# Design review: a nanobody against a Mytilus C-type lectin domain-containing protein

The target is a C-type lectin domain-containing protein from Mytilus, possibly a single domain of it.

Target sequence: MDNVKAPLFADLNLSTVTQQLKRVIQQEVKRSVQNIINDSGNCDRKIDAMEKTLQDLVLNYTNILNQLTSTVETIVPGSCEKPYQKIGNGCYFIRNDRVSGNAAFASCTDPGAYLANFETIEEAMVMTLFLQKKKIGYHYYVGGRNIDRYLPNGDWRWIKNGKVTKMTYFAFAEGQPSGTAKDEQDCMFFYANNRYQFYDIECDNESYYACYGGYICEK

Starting nanobody, numbered sequentially along the chain: QVQLQESGGGLVQPGGSLRLSCAASGFTLSRYAMGWFRQAPGKEREFVAASFSRLRDTNYADSVKGRFTISTDNAKNTVYLQMNSLNSGDTAVYYCAAAEGPIPNLYNPGLYKYWGQGTQVTVSS

A model of the two together, with the target as the first chain:
Amino acid sequence: MDNVKAPLFADLNLSTVTQQLKRVIQQEVKRSVQNIINDSGNCDRKIDAMEKTLQDLVLNYTNILNQLTSTVETIVPGSCEKPYQKIGNGCYFIRNDRVSGNAAFASCTDPGAYLANFETIEEAMVMTLFLQKKKIGYHYYVGGRNIDRYLPNGDWRWIKNGKVTKMTYFAFAEGQPSGTAKDEQDCMFFYANNRYQFYDIECDNESYYACYGGYICEK
Amino acid sequence: QVQLQESGGGLVQPGGSLRLSCAASGFTLSRYAMGWFRQAPGKEREFVAASFSRLRDTNYADSVKGRFTISTDNAKNTVYLQMNSLNSGDTAVYYCAAAEGPIPNLYNPGLYKYWGQGTQVTVSS
Repeated sequence: MDNVKAPLFADLNLSTVTQQLKRVIQQEVKRSVQNIINDSGNCDRKIDAMEKTLQDLVLNYTNILNQLTSTVETIVPGSCEKPYQKIGNGCYFIRNDRVSGNAAFASCTDPGAYLANFETIEEAMVMTLFLQKKKIGYHYYVGGRNIDRYLPNGDWRWIKNGKVTKMTYFAFAEGQPSGTAKDEQDCMFFYANNRYQFYDIECDNESYYACYGGYICEK
Repeated sequence: QVQLQESGGGLVQPGGSLRLSCAASGFTLSRYAMGWFRQAPGKEREFVAASFSRLRDTNYADSVKGRFTISTDNAKNTVYLQMNSLNSGDTAVYYCAAAEGPIPNLYNPGLYKYWGQGTQVTVSS
């Protein structure tokens, strides 16, 4: 009997694998939540246990996804023009230069470069785990921008090469965004202190943020 | 001039409660990370609790989680530490600290630029 097959995933598109894994992760999360809800009514302790279980499941599946992505990139050559590196399906350049949010939008100066957009939750999760693994200790501005802070929770869009596109998911950390019409926080970044989840912050005021702000460029 | 002044320390019996206050002047509380640290004699200064209220981020040391609560009153420019179910291991000088935020690690005392003088908390029967 033939003992060797070409690895199926050697020919797979990373976005297709990501979509399949997203479906599996969503089904497992839904099943786990339903099981906990069906237990008897000690909700406070069960909510805490459910949150830990969900966090562990998400981390486990995302670690598997990172390992699969790395393996696929080894078999199917993905290349990024230096100094950009491949992270998931995208080419990114992570900079630790201290800038404000407004300066970050101007700092991706390579032709075709822009502050990173994360159009899917899978793209965001892959970057979040990469940043957590590196433990660099910087926050990172990304290309999300609030274009109308007078609306409740604002109007958050991705900015790419001067074009403004709608965010199709809203993955701010709990309690975010926190800016108001009076209290501008129209820039978006990965917040190092809370596992690199998305937060809003002032776009302007380099002295306010000068110590720990980096940015992520994408091509 | 940024200044921090702690108050509310004292002697308390095991199982008791105490509320520490840190009155801040010279800055807007919401733009600073505010931390509580403590130091027992002969030990290193250790993290207790911190918040950055502009981002609604709060954190607690494992040893105080569920017993201590950090909160802020922006109108009074004051941060509080409500300490419940106190035990002898909570005996220390408690320090309020501030850093112009956001800082990437609320647990690290080296990132806090401004410090109060400390207030003594003693838990004894």

All structures and binding outcomes described here are computed predictions, not experimental measurements.

## Variant 1

P102->R + P104->V, both in CDR3, scores below the starting design, which remains the parent sequence. In the parent, P102 lies against target H139, F189, I201 and Y209 and hydrogen bonds to H139 through its backbone, while P104 rests on target G137 and Y212. The variant cannot be placed reliably. Removing two prolines probably loosens the loop, and a long, charged arginine may suit this largely nonpolar patch poorly.

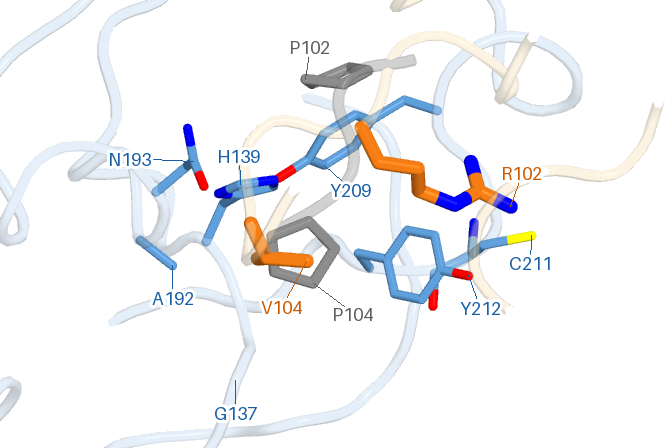
P102->R + P104->V laid onto the parent pose near target G137, H139, Y209 and Y212, with old side chains gray, new ones orange and target residues blue. Dashes in these pictures mark polar contacts in a single prediction; only those that persist from model to model count as bonds in the text.

## Variant 2

R31->K + R56->S + L106->W is a predicted loss. In the parent, R31 in CDR1 leans on target Y208, R56 in CDR2 hydrogen bonds to the backbone of target G175, and L106 in CDR3 both touches target N193 and makes a backbone hydrogen bond to it. No dependable pose emerges. Serine may be too short to reach G175, or tryptophan too bulky beside N193, but the substitutions cannot be judged separately.

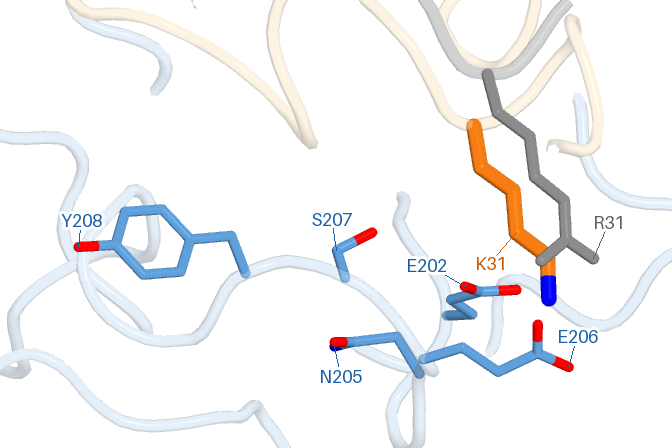
R31->K beside target E202, S207 and Y208.

## Variant 3

With R31->T + L55->A + N59->E, predicted affinity is lower. The parent's L55, in CDR2, sits among target F189, Y191, Y199 and I201, and alanine would leave much of that hydrophobic surface uncovered. The other substitutions put at risk the contact of R31 with target Y208 and the hydrogen bond from N59 to target N193. These are inferences, since the variant's placement is uncertain.

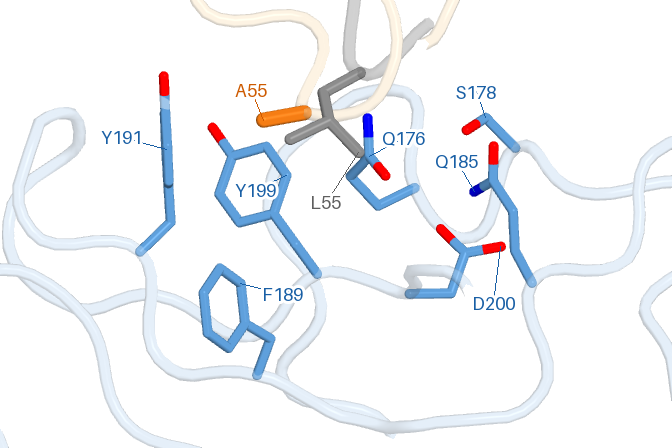
L55->A among target Q176, F189, Y191 and Y199.

## Variant 4

D57->K + N59->S + L111->R is less likely to bind, by the model. In the parent's CDR2, D57 hydrogen bonds to target Y191 and N193, and N59 also bonds to N193. L111 in CDR3 only grazes target Y212. The variant has no trustworthy pose, but a longer lysine and a shorter serine could both miss the spacing these hydrogen bonds require.

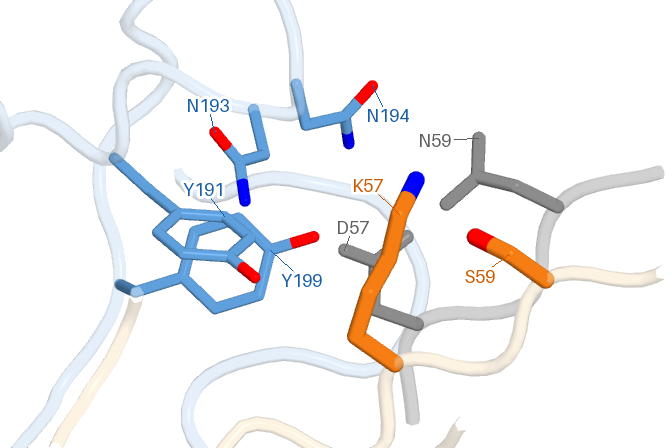
D57->K + N59->S near target Y191, N193, N194 and Y199.

## Variant 5

S30->R + R56->I + I103->V is inferior by the score. The parent's S30, in CDR1, has no lasting contact with the target. Isoleucine at 56 offers no side-chain donor for the bond to target G175, and valine at 103 trims a CDR3 side chain that rests on target Y212. Either could contribute, though the modelled complex is too uncertain to tell.

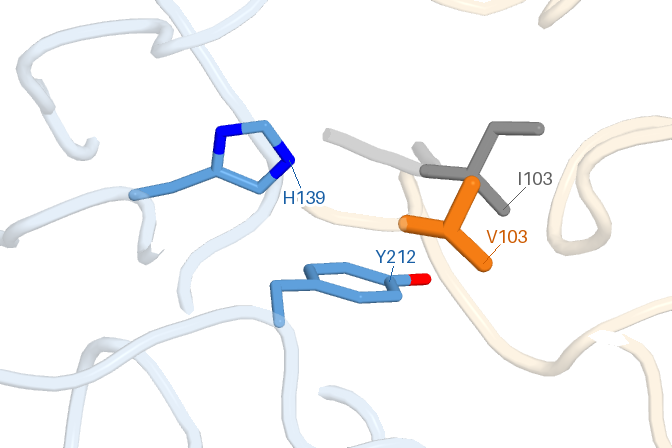
I103->V beside target H139 and Y212.

## Variant 6

Predicted affinity is lower for L55->R + I103->R, so the starting design is still the parent sequence. Both substitutions put charge where the parent uses hydrocarbon: L55 against target F189, Y191, Y199 and I201, and I103 against target Y212. Burying arginine without an acidic partner is generally costly. That is a plausible explanation, with no reliable pose to confirm it.

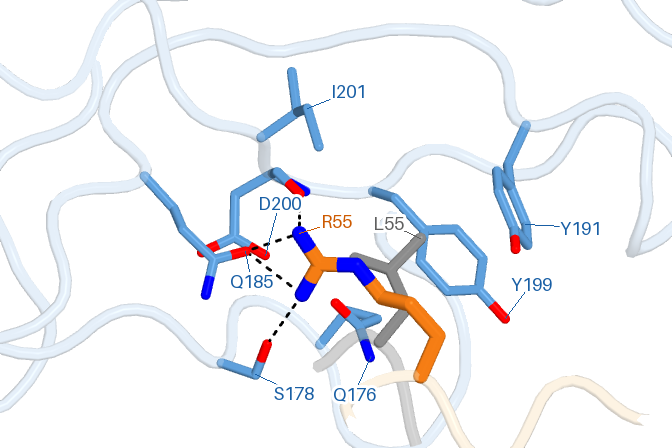
L55->R near target Y191, Y199, D200 and I201.

## Variant 7

L55->Y + N105->M + K113->P scores above the parent, and all three substitutions carry forward. Y55 keeps the contacts with target F189, Y191 and Y199, lies against Q176 and adds a hydrogen bond to the backbone of D200. It gives up leucine's contact with target I201 and backbone bond to Q176. In CDR3, M105 only brushes target N193, as asparagine does, along with M50, and position 113 has no stable contact before or after.

Elsewhere, the backbone bond of binder R54 moves from target S178 to Q176, E100 gains a hydrogen bond to target S207, and P102 meets target Y208. Packing of R54 on target E202 and of L106 on target N193 is lost. Tyrosine plausibly helps by combining an aromatic ring with a polar anchor, but its effect is not isolated.

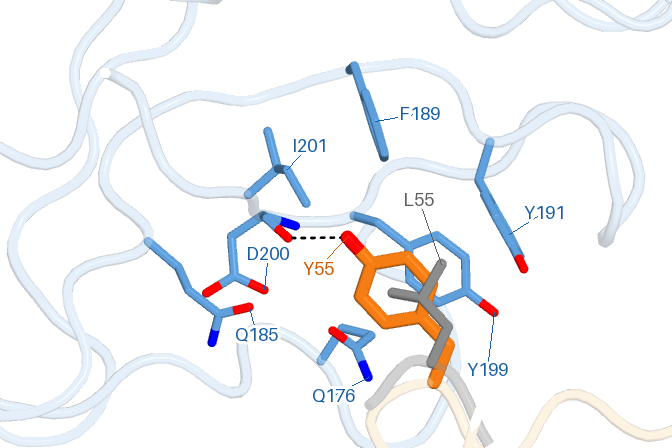
L55->Y, with the old binder laid onto the new pose, among target F189, Y191, Y199 and D200.

## Variant 8

D57->S + I103->P brings a predicted loss against the new parent sequence. The parent's D57 touches and hydrogen bonds to target Y191, and its I103 makes a backbone hydrogen bond to target N193. In the variant the pose shifts, and both positions keep only glancing contacts. Binder P102 leaves target F189 and Y208, and R54 loses its bond to target Q176, although L106 regains target N193. Proline restricts the backbone and lacks an amide hydrogen, so a third consecutive proline may distort CDR3.

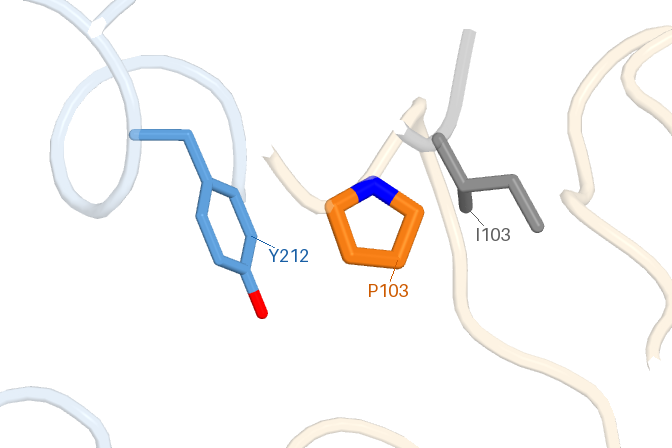
I103->P beside target Y212.

## Variant 9

D57->S + G110->S + Y112->W is superior by the score and becomes the parent sequence. Here S57 keeps both the hydrogen bond and the packing with target Y191, which points to the proline as the likelier problem in variant 8. In CDR3, neither S110 nor W112 holds a target contact, and the faint touch of G110 on target K46 disappears.

Binder N59 gains a bond to the backbone of target N193, while P104 and M105 settle on target H139 and G137, respectively. Three pairings lapse: binder Y55 with target Q176, E100 with S207, and P102 with Y208. This exchange does not clearly explain the gain.

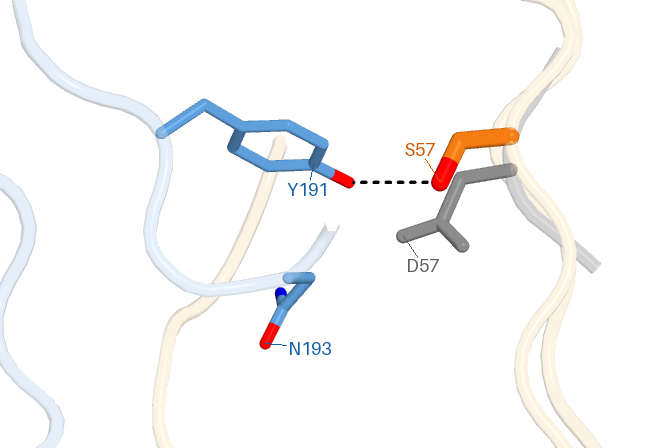
D57->S next to target Y191 and N193.

## Variant 10

R31->Y + S57->D + E100->L scores far below the parent. The parent's R31 now forms a salt bridge with target E202 and a hydrogen bond with Y208, and tyrosine cannot supply that charge pairing. Leucine at 100 changes a CDR3 contact with the same Y208, while aspartate at 57 returns a charge beside target Y191. The model finds no convincing pose, so the missing salt bridge is only one candidate cause.

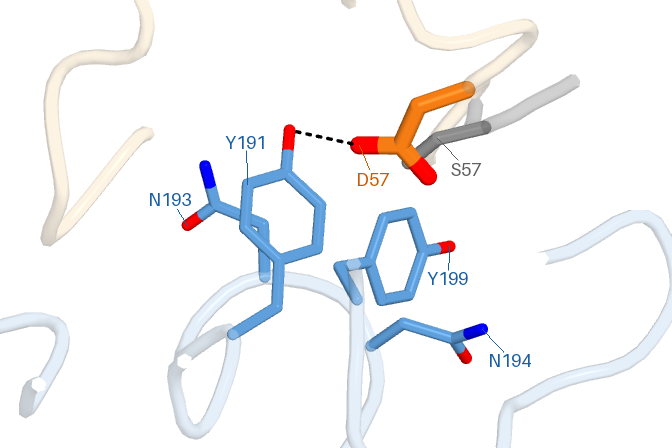
S57->D near target Y191, N193, N194 and Y199.

## Variant 11

F52->L + R54->H + N59->I, all in CDR2, is a large predicted loss. The parent's R54 forms salt bridges with target D183 and E202, and lies along Q185 while hydrogen bonding to it. Histidine, shorter and mostly neutral, is unlikely to do the same. Isoleucine at 59 has no polar side chain for the backbone of target N193, whereas F52 has only a marginal contact with target Y191 to lose. The variant's own contacts are unresolved.

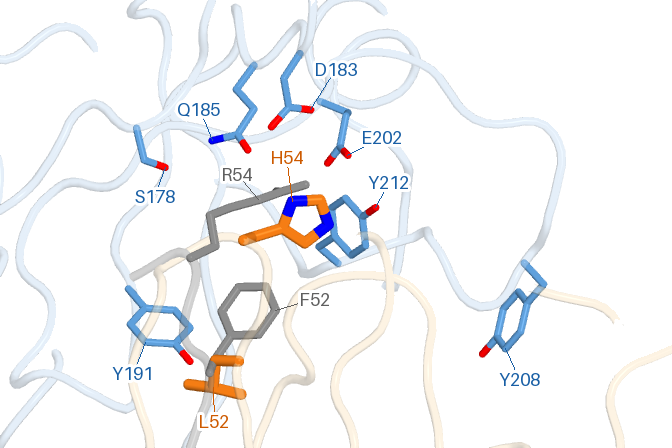
R54->H + F52->L near target D183, Q185, Y191 and E202.

## Variant 12

With Y55->L + M105->N, predicted affinity is much lower. Both substitutions restore starting residues. Leucine lacks the ring and hydroxyl with which Y55 engages the target's aromatic cluster and D200 backbone. Asparagine is shorter and more polar than M105, which now rests on target G137 and Y138. No pose is well supported, and either reversal could matter.

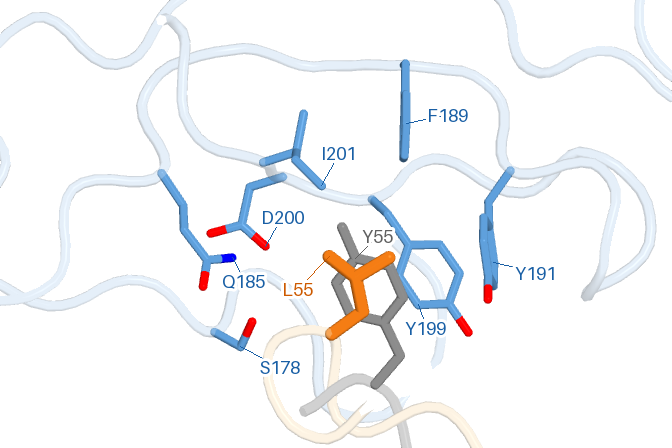
Y55->L among target F189, Y191, Y199 and D200.

## Variant 13

By the model, Y55->L + E100->M + P102->L is far less likely to bind. Besides removing Y55, it alters the binder's contact at 100 with target Y208 and replaces a proline that fits against target F189, Y191 and I201. Leucine at 102 is hydrophobic too, but may not hold the backbone in position for its bond to target H139. Without a settled pose, this remains conjecture.

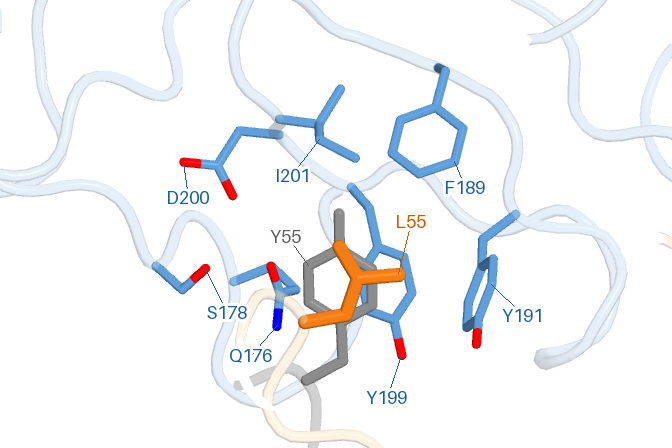
Y55->L near target Q176, F189, Y199 and I201.

## Variant 14

Y55->L + S57->D is far inferior by the score, leaving variant 9 as the parent sequence. L55 touches target Y191, Y199 and I201 and makes a backbone bond to Q176, but lacks tyrosine's contact with F189 and bond to D200. D57 engages target Y191 just as serine does, while binder N59 loses its bond to the backbone of target N193. The contacts suggest that losing tyrosine matters, although the charge at 57 may share the blame.

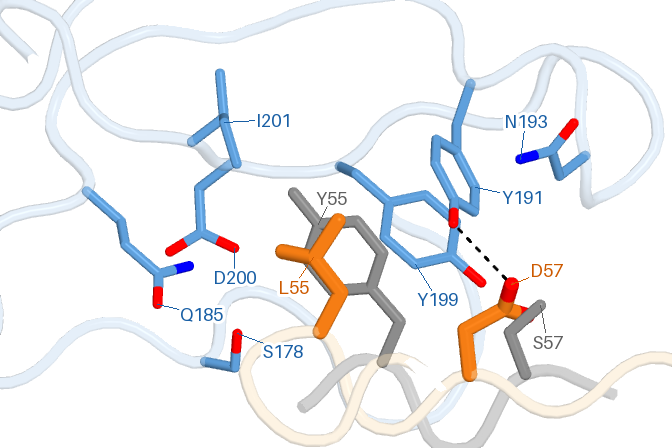
Y55->L + S57->D beside target Y191, N193, Y199 and D200.

## Variant 15

A33->S + S57->N is a predicted gain, and both substitutions are kept. N57 preserves serine's hydrogen bond and packing with target Y191, using a longer neutral side chain. Position 33 in CDR1 has no persistent target contact as either residue. The one added contact is between binder P104 and target Y138, so the cause of the gain is unclear and may be indirect.

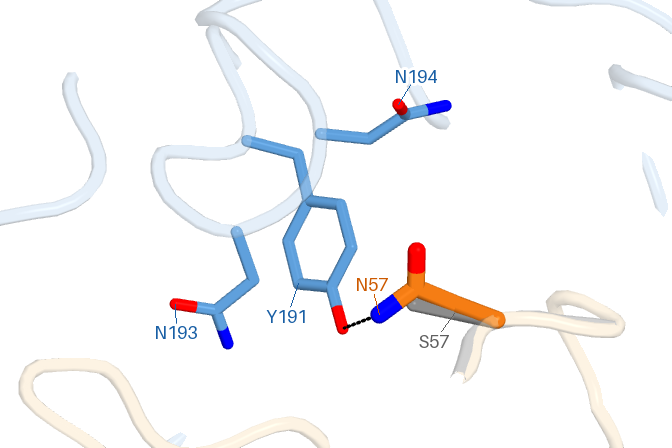
S57->N, with the old binder laid onto the new pose, near target Y191, N193 and N194.

## The resulting design

Variant 15 is the best design overall and scores far above the start, with moderate confidence in its predicted interface. It carries A33->S + L55->Y + D57->N + N105->M + G110->S + Y112->W + K113->P.

Final sequence: QVQLQESGGGLVQPGGSLRLSCAASGFTLSRYSMGWFRQAPGKEREFVAASFSRYRNTNYADSVKGRFTISTDNAKNTVYLQMNSLNSGDTAVYYCAAAEGPIPMLYNPSLWPYWGQGTQVTVSS

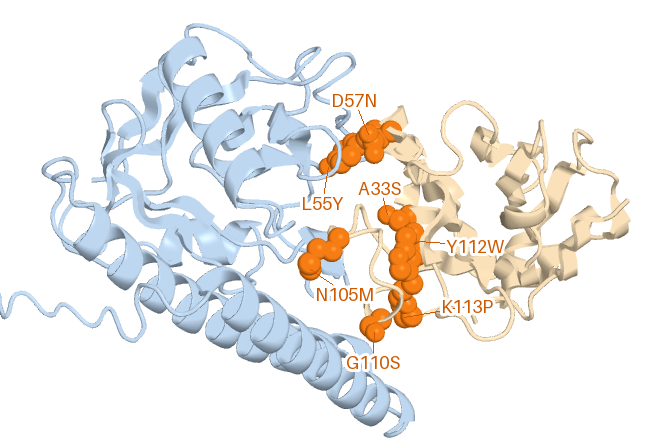
The final complex, with the target pale blue, the binder pale orange and side chains that differ from the start as orange spheres.

## What this target wants from a binder

The predictions favor tyrosine at binder position 55, with its ring against target F189, Y191 and Y199 and a hydrogen bond to the D200 backbone. They favor arginines at 31 and 54, which both pair with target D183 and E202 in the final model. Neutral hydrogen-bonding side chains appear to suit 57 and 59: asparagine or serine facing target Y191, and asparagine facing target N193.

In CDR3, the favored design keeps E100 on target Y208 and P102 on target Y191 and I201, with a backbone bond to H139. Nonpolar P104 and M105 cover target G137 to H139, while I103 and L106 meet target N193. Binder S33, S110, W112 and P113 accompany gains without stable contacts, so their individual value is unknown.

The predictions argue against a small, aliphatic or charged residue at 55, removing the arginines at 31 or 54, replacing the CDR3 prolines at 102 and 104, or adding one at 103. Every variant combines substitutions, so each of these preferences is an inference from grouped changes.